The target is a DUF2087 domain-containing protein from Planctomycetota.

Target sequence: MAAGRDSVQIKRIRNEVLVALRTVYPAAMQADQIMRSLLPLFPTLEFDAFRRDLHYLLEKGYLLRVVSEHEADERLTAWRRRWFRLSVTGMEIADELITDPALSDS

Starting antibody Fv, numbered sequentially along each chain: VH: QVQLQQSGPELVRPGVSVKISCKGSGYTFTRSSDHWVKQSHAESLEWIGVISLYDRKSNYNQKFKDKATMTVDISSSTAYLELARLTSEDSAIYYCARFTLSGQINMYWGQGTLVTVSS VL: DIVMTQTPKFLLVSAGDKVTITCKASQSDFLEATWYQQKPGQSPKLLIYYTSMRATGVPDRFTGSGYGTDFTFTISTVQAEDLAVYFCQQYYDTPFTFGGGTKVEIK

In silico complex, binder last:
């Protein structure tokens, strides 16, 4: 049930995260804000699945976590409240200057 | 460039159903979602629901759950809104609006379909 | 459901005036506001998304701001062509509700 997302949908969601963040670059967005910006396109998106998509993009080096000066310990901040922005590589993917087959469904 | 063409106006009697179409043309509709919006008067917009042209997943405003049915024909970029058991309270302009991320975030609106339910 | 309370309902202004419209959300501290313009006889048109980002081709006189539950839409120097009804909308959670609209008329 929770693993019911197909690989094409996963690729599409991950790519649209980069597009959303490209729109506000160089600003950061909180994880919950990013997910909510995608709800008009993906109306059944839920945060637990979405968190895995953010984690994946973070490990690929396409996102950078931005730590607020008000955060005492960044590991204690709930995932929904964590701030992210595009890395330079993530921006190049979003601008289609380079291609990652793992995010492309065409 | 990007256009949404809705089906023409409907004048119907209470109790019947109508089906409104919204055909998209242009690049942005291959990866989009269709939103339906009811306008009862100039200062009243109500969100009916959204259906993905990607995978047909949908979400309805609970208020319209028993009134509206959304479907899509992905190959033709056409979304449909069916309204059941019409009453005079259903008389309104119905818009399709397509959300897209092509280049930047945008919402493209159809021209609206007037539905008039006369007794 | 998130209620978007939009004020004022009606404005009669002169060309060159500043127009200020507000929307207050009934819940959520992280909501982003979207603003539409609907000219007489036309479909709505997206002006502002993500609270403050202008859509392509939207003139600089249209601005948006806000944080938490309080959002403001401003026309800095209103022009005759800005006669319209303006709506806010939230995309934070379904149903994606609209504000009640603000009719702006120009003398």

All structures and binding effects described here come from computation, not measurement.

## Mutant 1: Positions 103 and 53

The first mutant combines heavy-chain G103K + light-chain M53K. G103 has no steady contact with the target, and M53 only grazes the target's T23.

The pair is predicted to boost binding and becomes the working design. K103 forms a salt bridge with target E96 and K53 hydrogen-bonds to the backbone of target T23, although light-chain F30 loses target Q33. Both lysines find polar partners, so either could account for the gain.

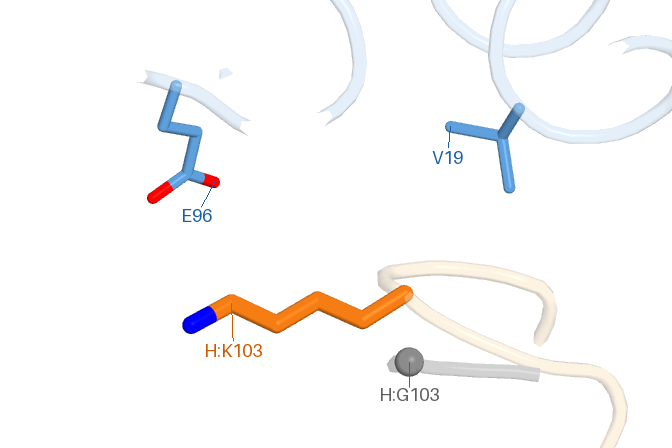
Heavy-chain G103K near target V19 and E96, with the old residue in gray, the new one in orange and the target's residues in blue. In every panel, a dashed line is a polar contact in that particular model; a bond that most other predictions lack is treated as absent in the text.

## Mutant 2: Histidine in CDR-H3

Heavy-chain F99H replaces a phenylalanine that rests against the target's P40 and L41.

The modelled interface deteriorates, so F99 stays. Histidine reaches the same residues, but heavy-chain D55 loses its hydrogen bond to target Q9. A smaller, more polar ring is probably a poorer match for this hydrophobic patch.

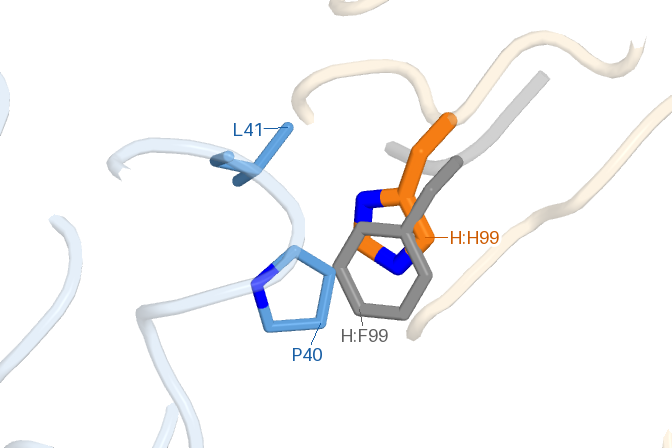
Heavy-chain F99H beside target P40 and L41.

## Mutant 3: Both sides of target P40

Next comes heavy-chain F99L + light-chain F96Y. Both phenylalanines contact the target's P40, with F99 also covering L41 and F96 covering L39.

This combination is predicted to impair binding severely and is dropped. The mutant cannot be placed reliably on the target. Reshaping both sides of the proline's seat may spoil the fit, but the blame cannot be divided from this result alone.

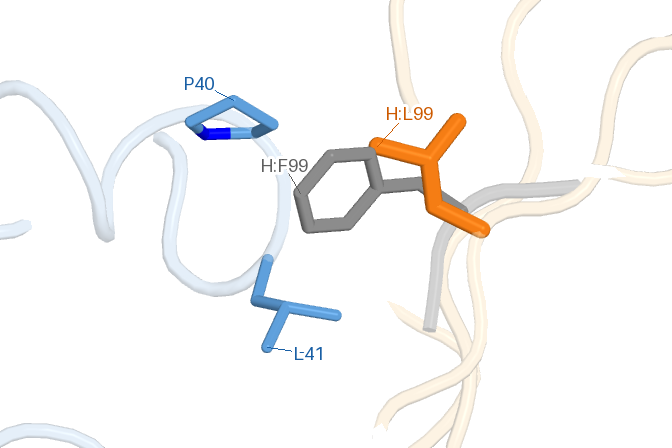
Heavy-chain F99L with target P40 and L41, the mutant laid onto the working design's pose.

## Mutant 4: A hydroxyl in CDR-L3

Light-chain F96Y now appears alone, adding a hydroxyl to the ring that meets target L39 and P40.

It is predicted to diminish binding, and F96 is retained. The tyrosine merely brushes L39 and the antibody shifts. Heavy-chain S33 loses its hydrogen bond to the P40 backbone, while heavy-chain R31 trades its salt bridge with target D105 for one with D6. The hydroxyl seems to fit poorly here, and the larger loss in mutant 3 suggests that F99L adds harm of its own.

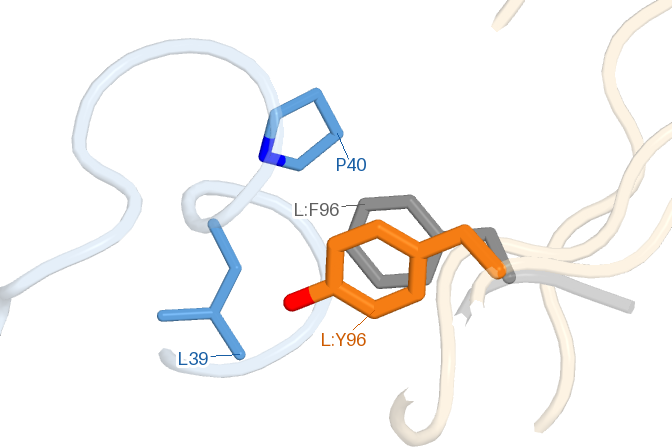
Light-chain F96Y next to target L39 and P40.

## Mutant 5: Phenylalanine in CDR-H2

Heavy-chain L53F enlarges a residue that has no consistent contact with the target.

The replacement is predicted to be tolerated, with essentially no change, and the working design keeps L53. The phenylalanine does not engage the target either, which likely explains why the extra bulk makes no difference.

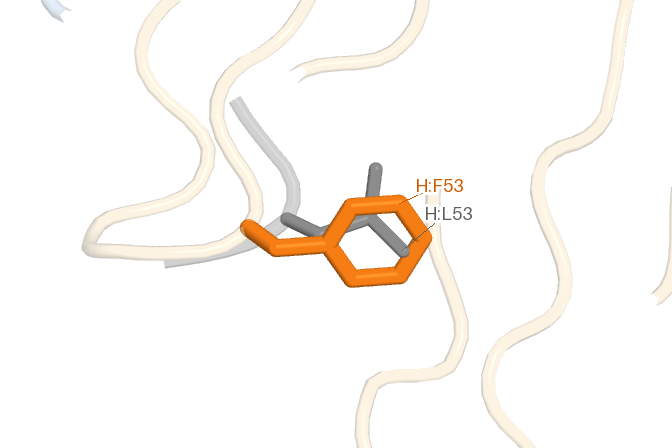
Heavy-chain L53F, with no target residue close enough to be drawn.

## Mutant 6: Positions 57 and 30

In heavy-chain K57S + light-chain F30D, the original lysine lies against target T44 and the phenylalanine against target Q30.

Binding is predicted to diminish, and neither replacement is kept. No dependable arrangement of the complex emerges. Both new side chains are shorter and may give up useful contact surface, but their effects cannot be separated.

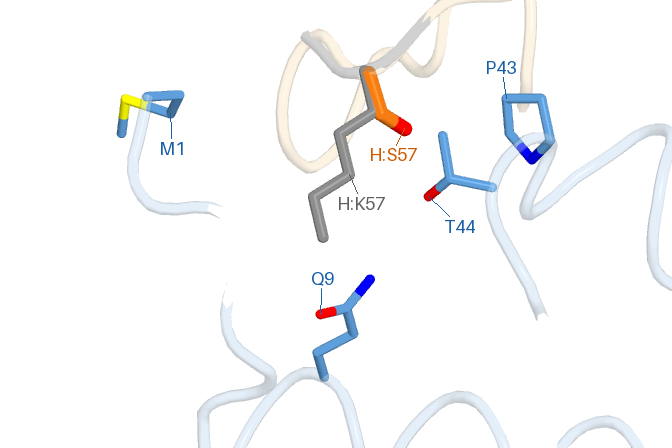
Heavy-chain K57S with target M1, Q9, P43 and T44.

## Mutant 7: Tyrosine in CDR-H3

Heavy-chain L101Y changes a leucine that sits against the target's V19 and L41.

The modelled interface deteriorates sharply, so the leucine remains. The mutant has no trustworthy pose from which to read contacts. Plausibly, a space between aliphatic side chains suits leucine better than a long, rigid ring with a polar tip.

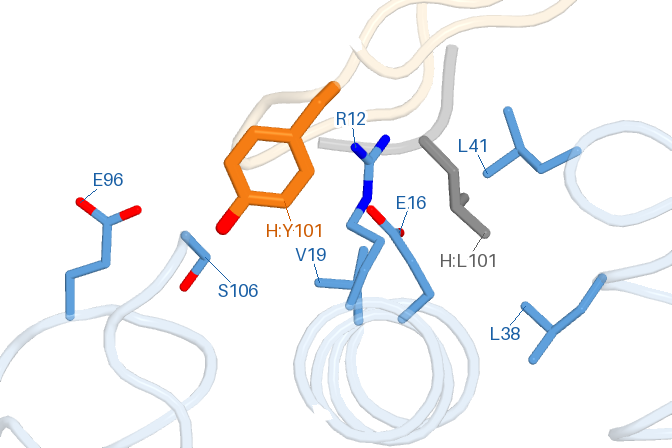
Heavy-chain L101Y laid onto the working design's pose, among target residues including E16, V19, L38 and L41.

## Mutant 8: Neighbors in CDR-H1

This mutant carries heavy-chain R31Q + S32N. R31 forms a salt bridge with target D105 and has both a backbone hydrogen bond and close contact with target R12, despite their like charges. S32 just skims target L41.

The pair is predicted to be damaging and is set aside. Neither new residue holds a steady contact, and as the antibody shifts, heavy-chain S33 leaves target L41 and heavy-chain D55 loses its bond to target Q9. Removing the arginine is a plausible cause, though S32N may contribute.

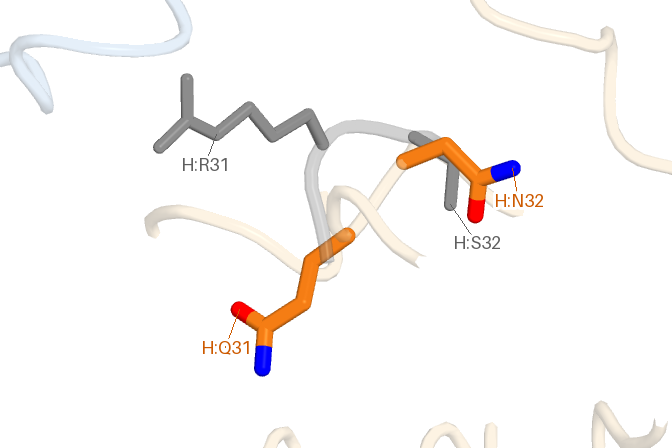
Heavy-chain R31Q + S32N, with the working design laid onto the new pose and no target residue near enough to draw.

## Mutant 9: Tyrosine in CDR-H2

Heavy-chain D55Y replaces an aspartate that hydrogen-bonds to the target's Q9.

The tyrosine is predicted to improve binding and joins the working design. Y55 bonds to Q9 through a backbone hydrogen bond and spreads across target Q9, I13, F42, P43 and T44. Nearby, heavy-chain S52 and Y54 gain backbone hydrogen bonds with target L41 and R12, respectively. Heavy-chain R31 switches its salt bridge from target D105 to E96 and escapes the close like-charge pairing with R12. The ring probably covers a partly hydrophobic surface that aspartate leaves unused, helping its neighbors settle.

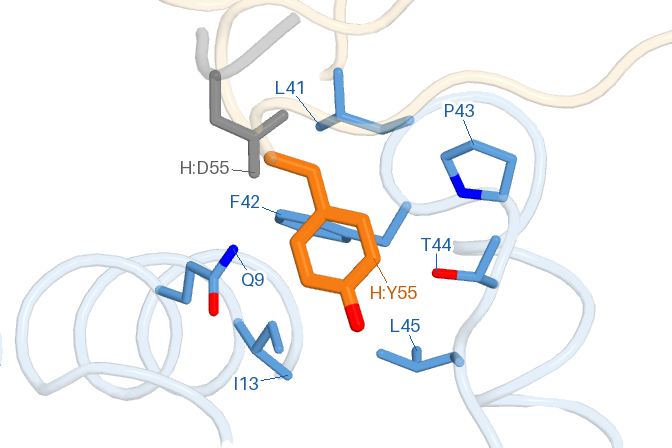
Heavy-chain D55Y near target Q9, I13, F42, P43 and T44, with the previous design laid onto the new pose.

## Mutant 10: Positions 102 and 50

Here the replacements are heavy-chain S102D + light-chain Y50S. S102 lightly touches target V19 and R22, while Y50 leans on target V24 and S37.

Together they are predicted to diminish binding greatly, and both are discarded. The mutant's placement is too uncertain to interpret. Losing the tyrosine's broad face could be responsible, as could putting a charge beside V19.

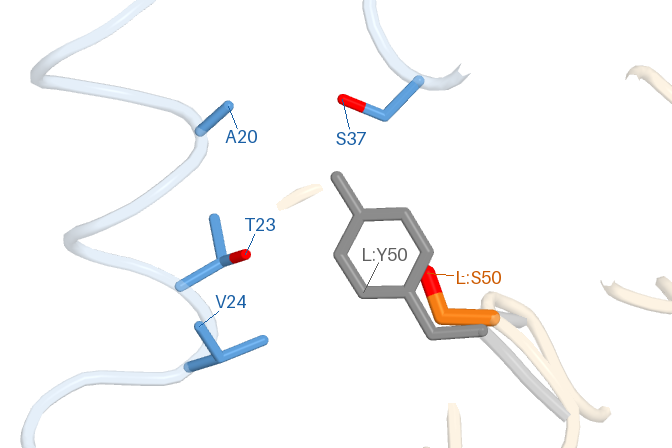
Light-chain Y50S laid onto the working design's pose, with target A20, T23, V24 and S37.

## Mutant 11: Positions 33 and 99

Heavy-chain S33Y + F99I alters two residues that contact target L41. S33 also hydrogen-bonds to the backbone of target P40, and F99 presses against that proline.

The mutant is predicted to be highly damaging and goes no further. The antibody adopts a different pose, in which Y33 hydrogen-bonds to target Q9 and meets F42, P43 and T44, while I99 scarcely reaches P40. The new tyrosine takes up surface that Y55 covers in the working design, so its contacts may come at the expense of the original fit. Either replacement could drive the loss.

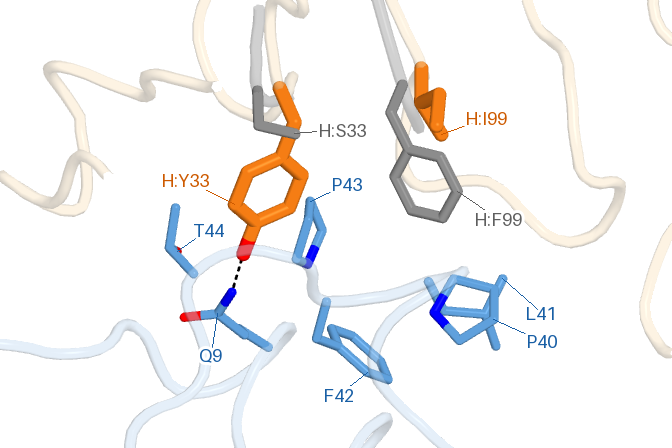
Heavy-chain S33Y + F99I with target Q9 and P40 through T44, the working design laid onto the new pose.

## Mutant 12: A hydroxyl in CDR-H2

Heavy-chain Y54F removes the hydroxyl from a tyrosine that contacts target R12, E16, L41 and F42. Y54 also has a hydrogen bond with E16 and a backbone hydrogen bond with R12.

A steep drop in binding is predicted, so Y54 stays. F54 keeps only a glancing contact with R12. Heavy-chain Y55 loses its bond to target Q9 and its contact with I13, and heavy-chain R31 loses its salt bridge to target E96. The bond to E16 likely helps hold the ring and surrounding loop in place.

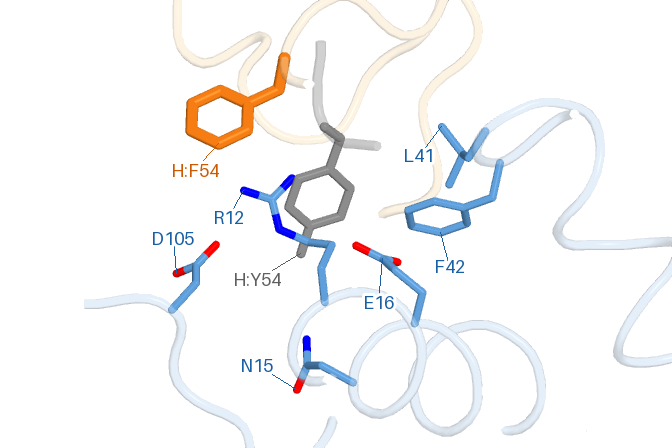
Heavy-chain Y54F among target residues including R12, E16, L41 and F42.

## Mutant 13: Positions 103 and 96

This mutant pairs heavy-chain K103L + light-chain F96Y. In the current working design, K103 lies alongside target R22, and F96 still meets target L39 and P40.

The modelled interface deteriorates badly, and the pair is rejected. No convincing pose is found. F96Y is already unfavorable in mutant 4, so this says little about leucine at position 103 by itself.

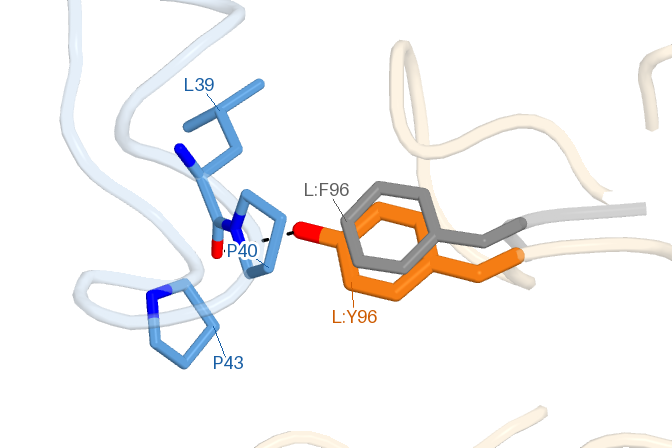
Light-chain F96Y with target L39, P40 and P43.

## Mutant 14: Charge reversal in CDR-L3

Light-chain D93R reverses the charge of an aspartate that forms a salt bridge with the target's R36.

The replacement is predicted to be advantageous and enters the working design. R93 makes no steady contact, heavy-chain Y55 loses target I13, and light-chain F96 loses target P40. The contacts do not explain the gain, but they show that a modelled salt bridge can be dispensable.

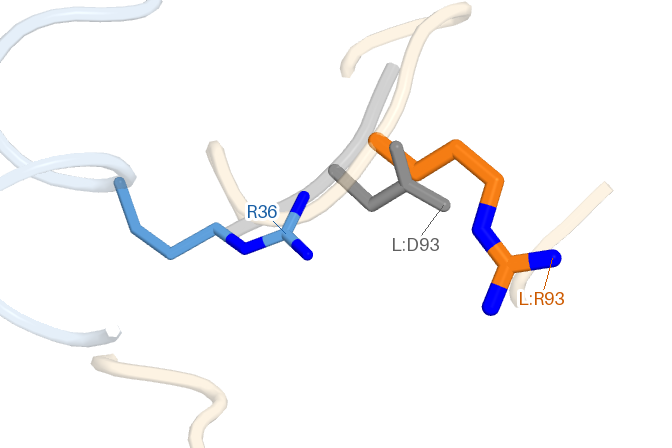
Light-chain D93R and target R36.

## Mutant 15: Positions 54 and 57

Heavy-chain Y54F + K57G changes the tyrosine that bonds to target R12 and E16, along with a lysine that now only brushes target Q9 and T44.

The combination is predicted to impair binding greatly and is not adopted. F54 holds on to R12 alone, and G57 is only marginally in touch with target P43. Heavy-chain Y55 moves off target Q9 and P43 toward R12 and E16, taking over the hydrogen bond to E16, while heavy-chain S52 loses its bond to target L41. The missing hydroxyl and a flexible glycine may together let the loop rearrange.

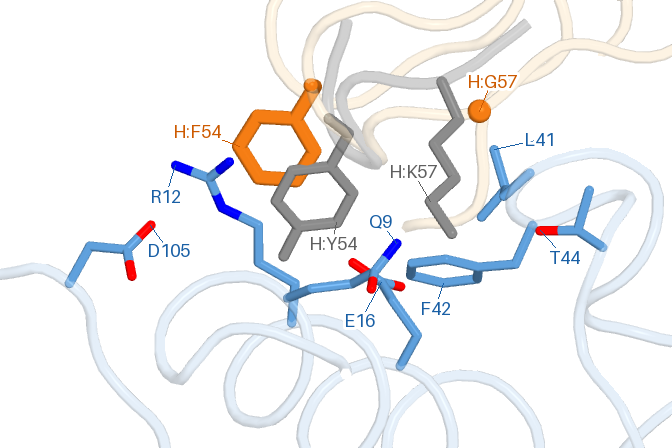
Heavy-chain Y54F + K57G with target residues including Q9, R12, E16 and T44.

## Mutant 16: Position 54 in the new background

Heavy-chain Y54F appears alone again, now with light-chain R93 present. The tyrosine still contacts target R12, E16, L41 and F42, with hydrogen bonds to R12 and E16.

It is predicted to diminish binding, and the working design is unchanged. This time F54 keeps its backbone bond with R12 and stays against R12, E16 and F42. The E16 hydrogen bond and L41 contact disappear, as does the salt bridge from heavy-chain R31 to target E96. A loss even with the ring largely in place supports a role for the hydroxyl itself.

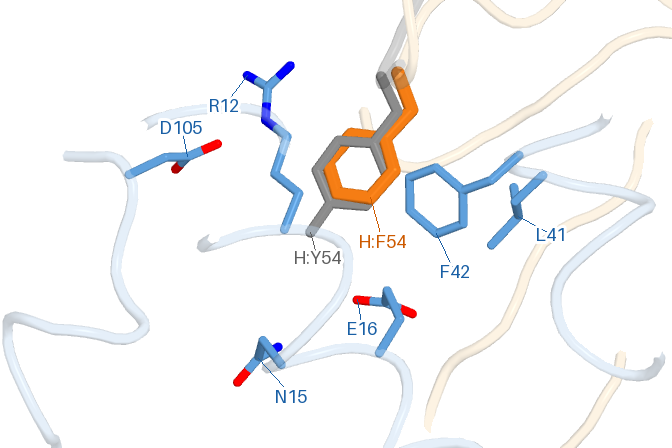
Heavy-chain Y54F with target R12, N15, E16, L41, F42 and D105.

## What the predictions favor

The best design is mutant 14, carrying heavy-chain D55Y + G103K and light-chain M53K + D93R. It is predicted to bind far better than the starting antibody, with moderate confidence in the modelled interface.

Final sequence: VH: QVQLQQSGPELVRPGVSVKISCKGSGYTFTRSSDHWVKQSHAESLEWIGVISLYYRKSNYNQKFKDKATMTVDISSSTAYLELARLTSEDSAIYYCARFTLSKQINMYWGQGTLVTVSS VL: DIVMTQTPKFLLVSAGDKVTITCKASQSDFLEATWYQQKPGQSPKLLIYYTSKRATGVPDRFTGSGYGTDFTFTISTVQAEDLAVYFCQQYYRTPFTFGGGTKVEIK

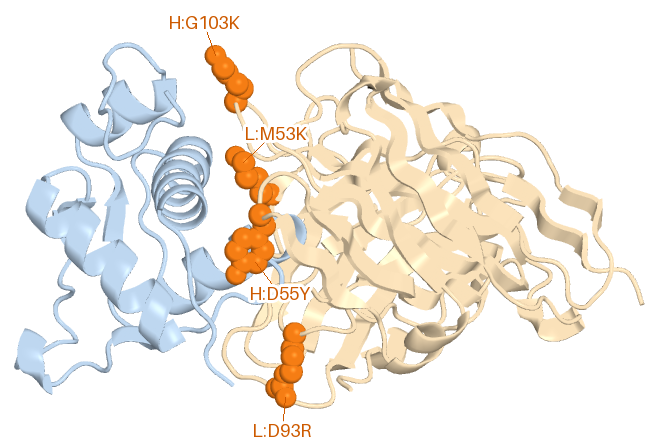
The final complex, with the target in pale blue, the antibody in pale orange and side chains that differ from the start as orange spheres.

Around the target's L39, P40 and L41, the predictions favor nonpolar side chains of the original shapes: phenylalanine at heavy-chain 99 and light-chain 96, and leucine at heavy-chain 101. Small polar residues complement them, with heavy-chain S33 and H35 bonding to the P40 backbone and S52 to the L41 backbone.

Between the target's Q9–E16 helix and F42–T44 loop, they favor tyrosines at heavy-chain 54 and 55. Y54 supplies a hydroxyl for E16, and Y55 provides broad coverage.

Elsewhere, the evidence is less direct. Heavy-chain R31 ends up paired with target E16 and E96, and light-chain F30 and Y50 supply aromatic contacts, but each is only ever replaced alongside another residue. Lysines at heavy-chain 103 and light-chain 53 are favored as a pair, though only K53 retains its initial bond. Arginine is preferred to aspartate at light-chain 93 for no evident reason.

The predictions argue against making the rings around target P40 more polar, putting tyrosine at heavy-chain 101, or stripping the hydroxyl from heavy-chain Y54.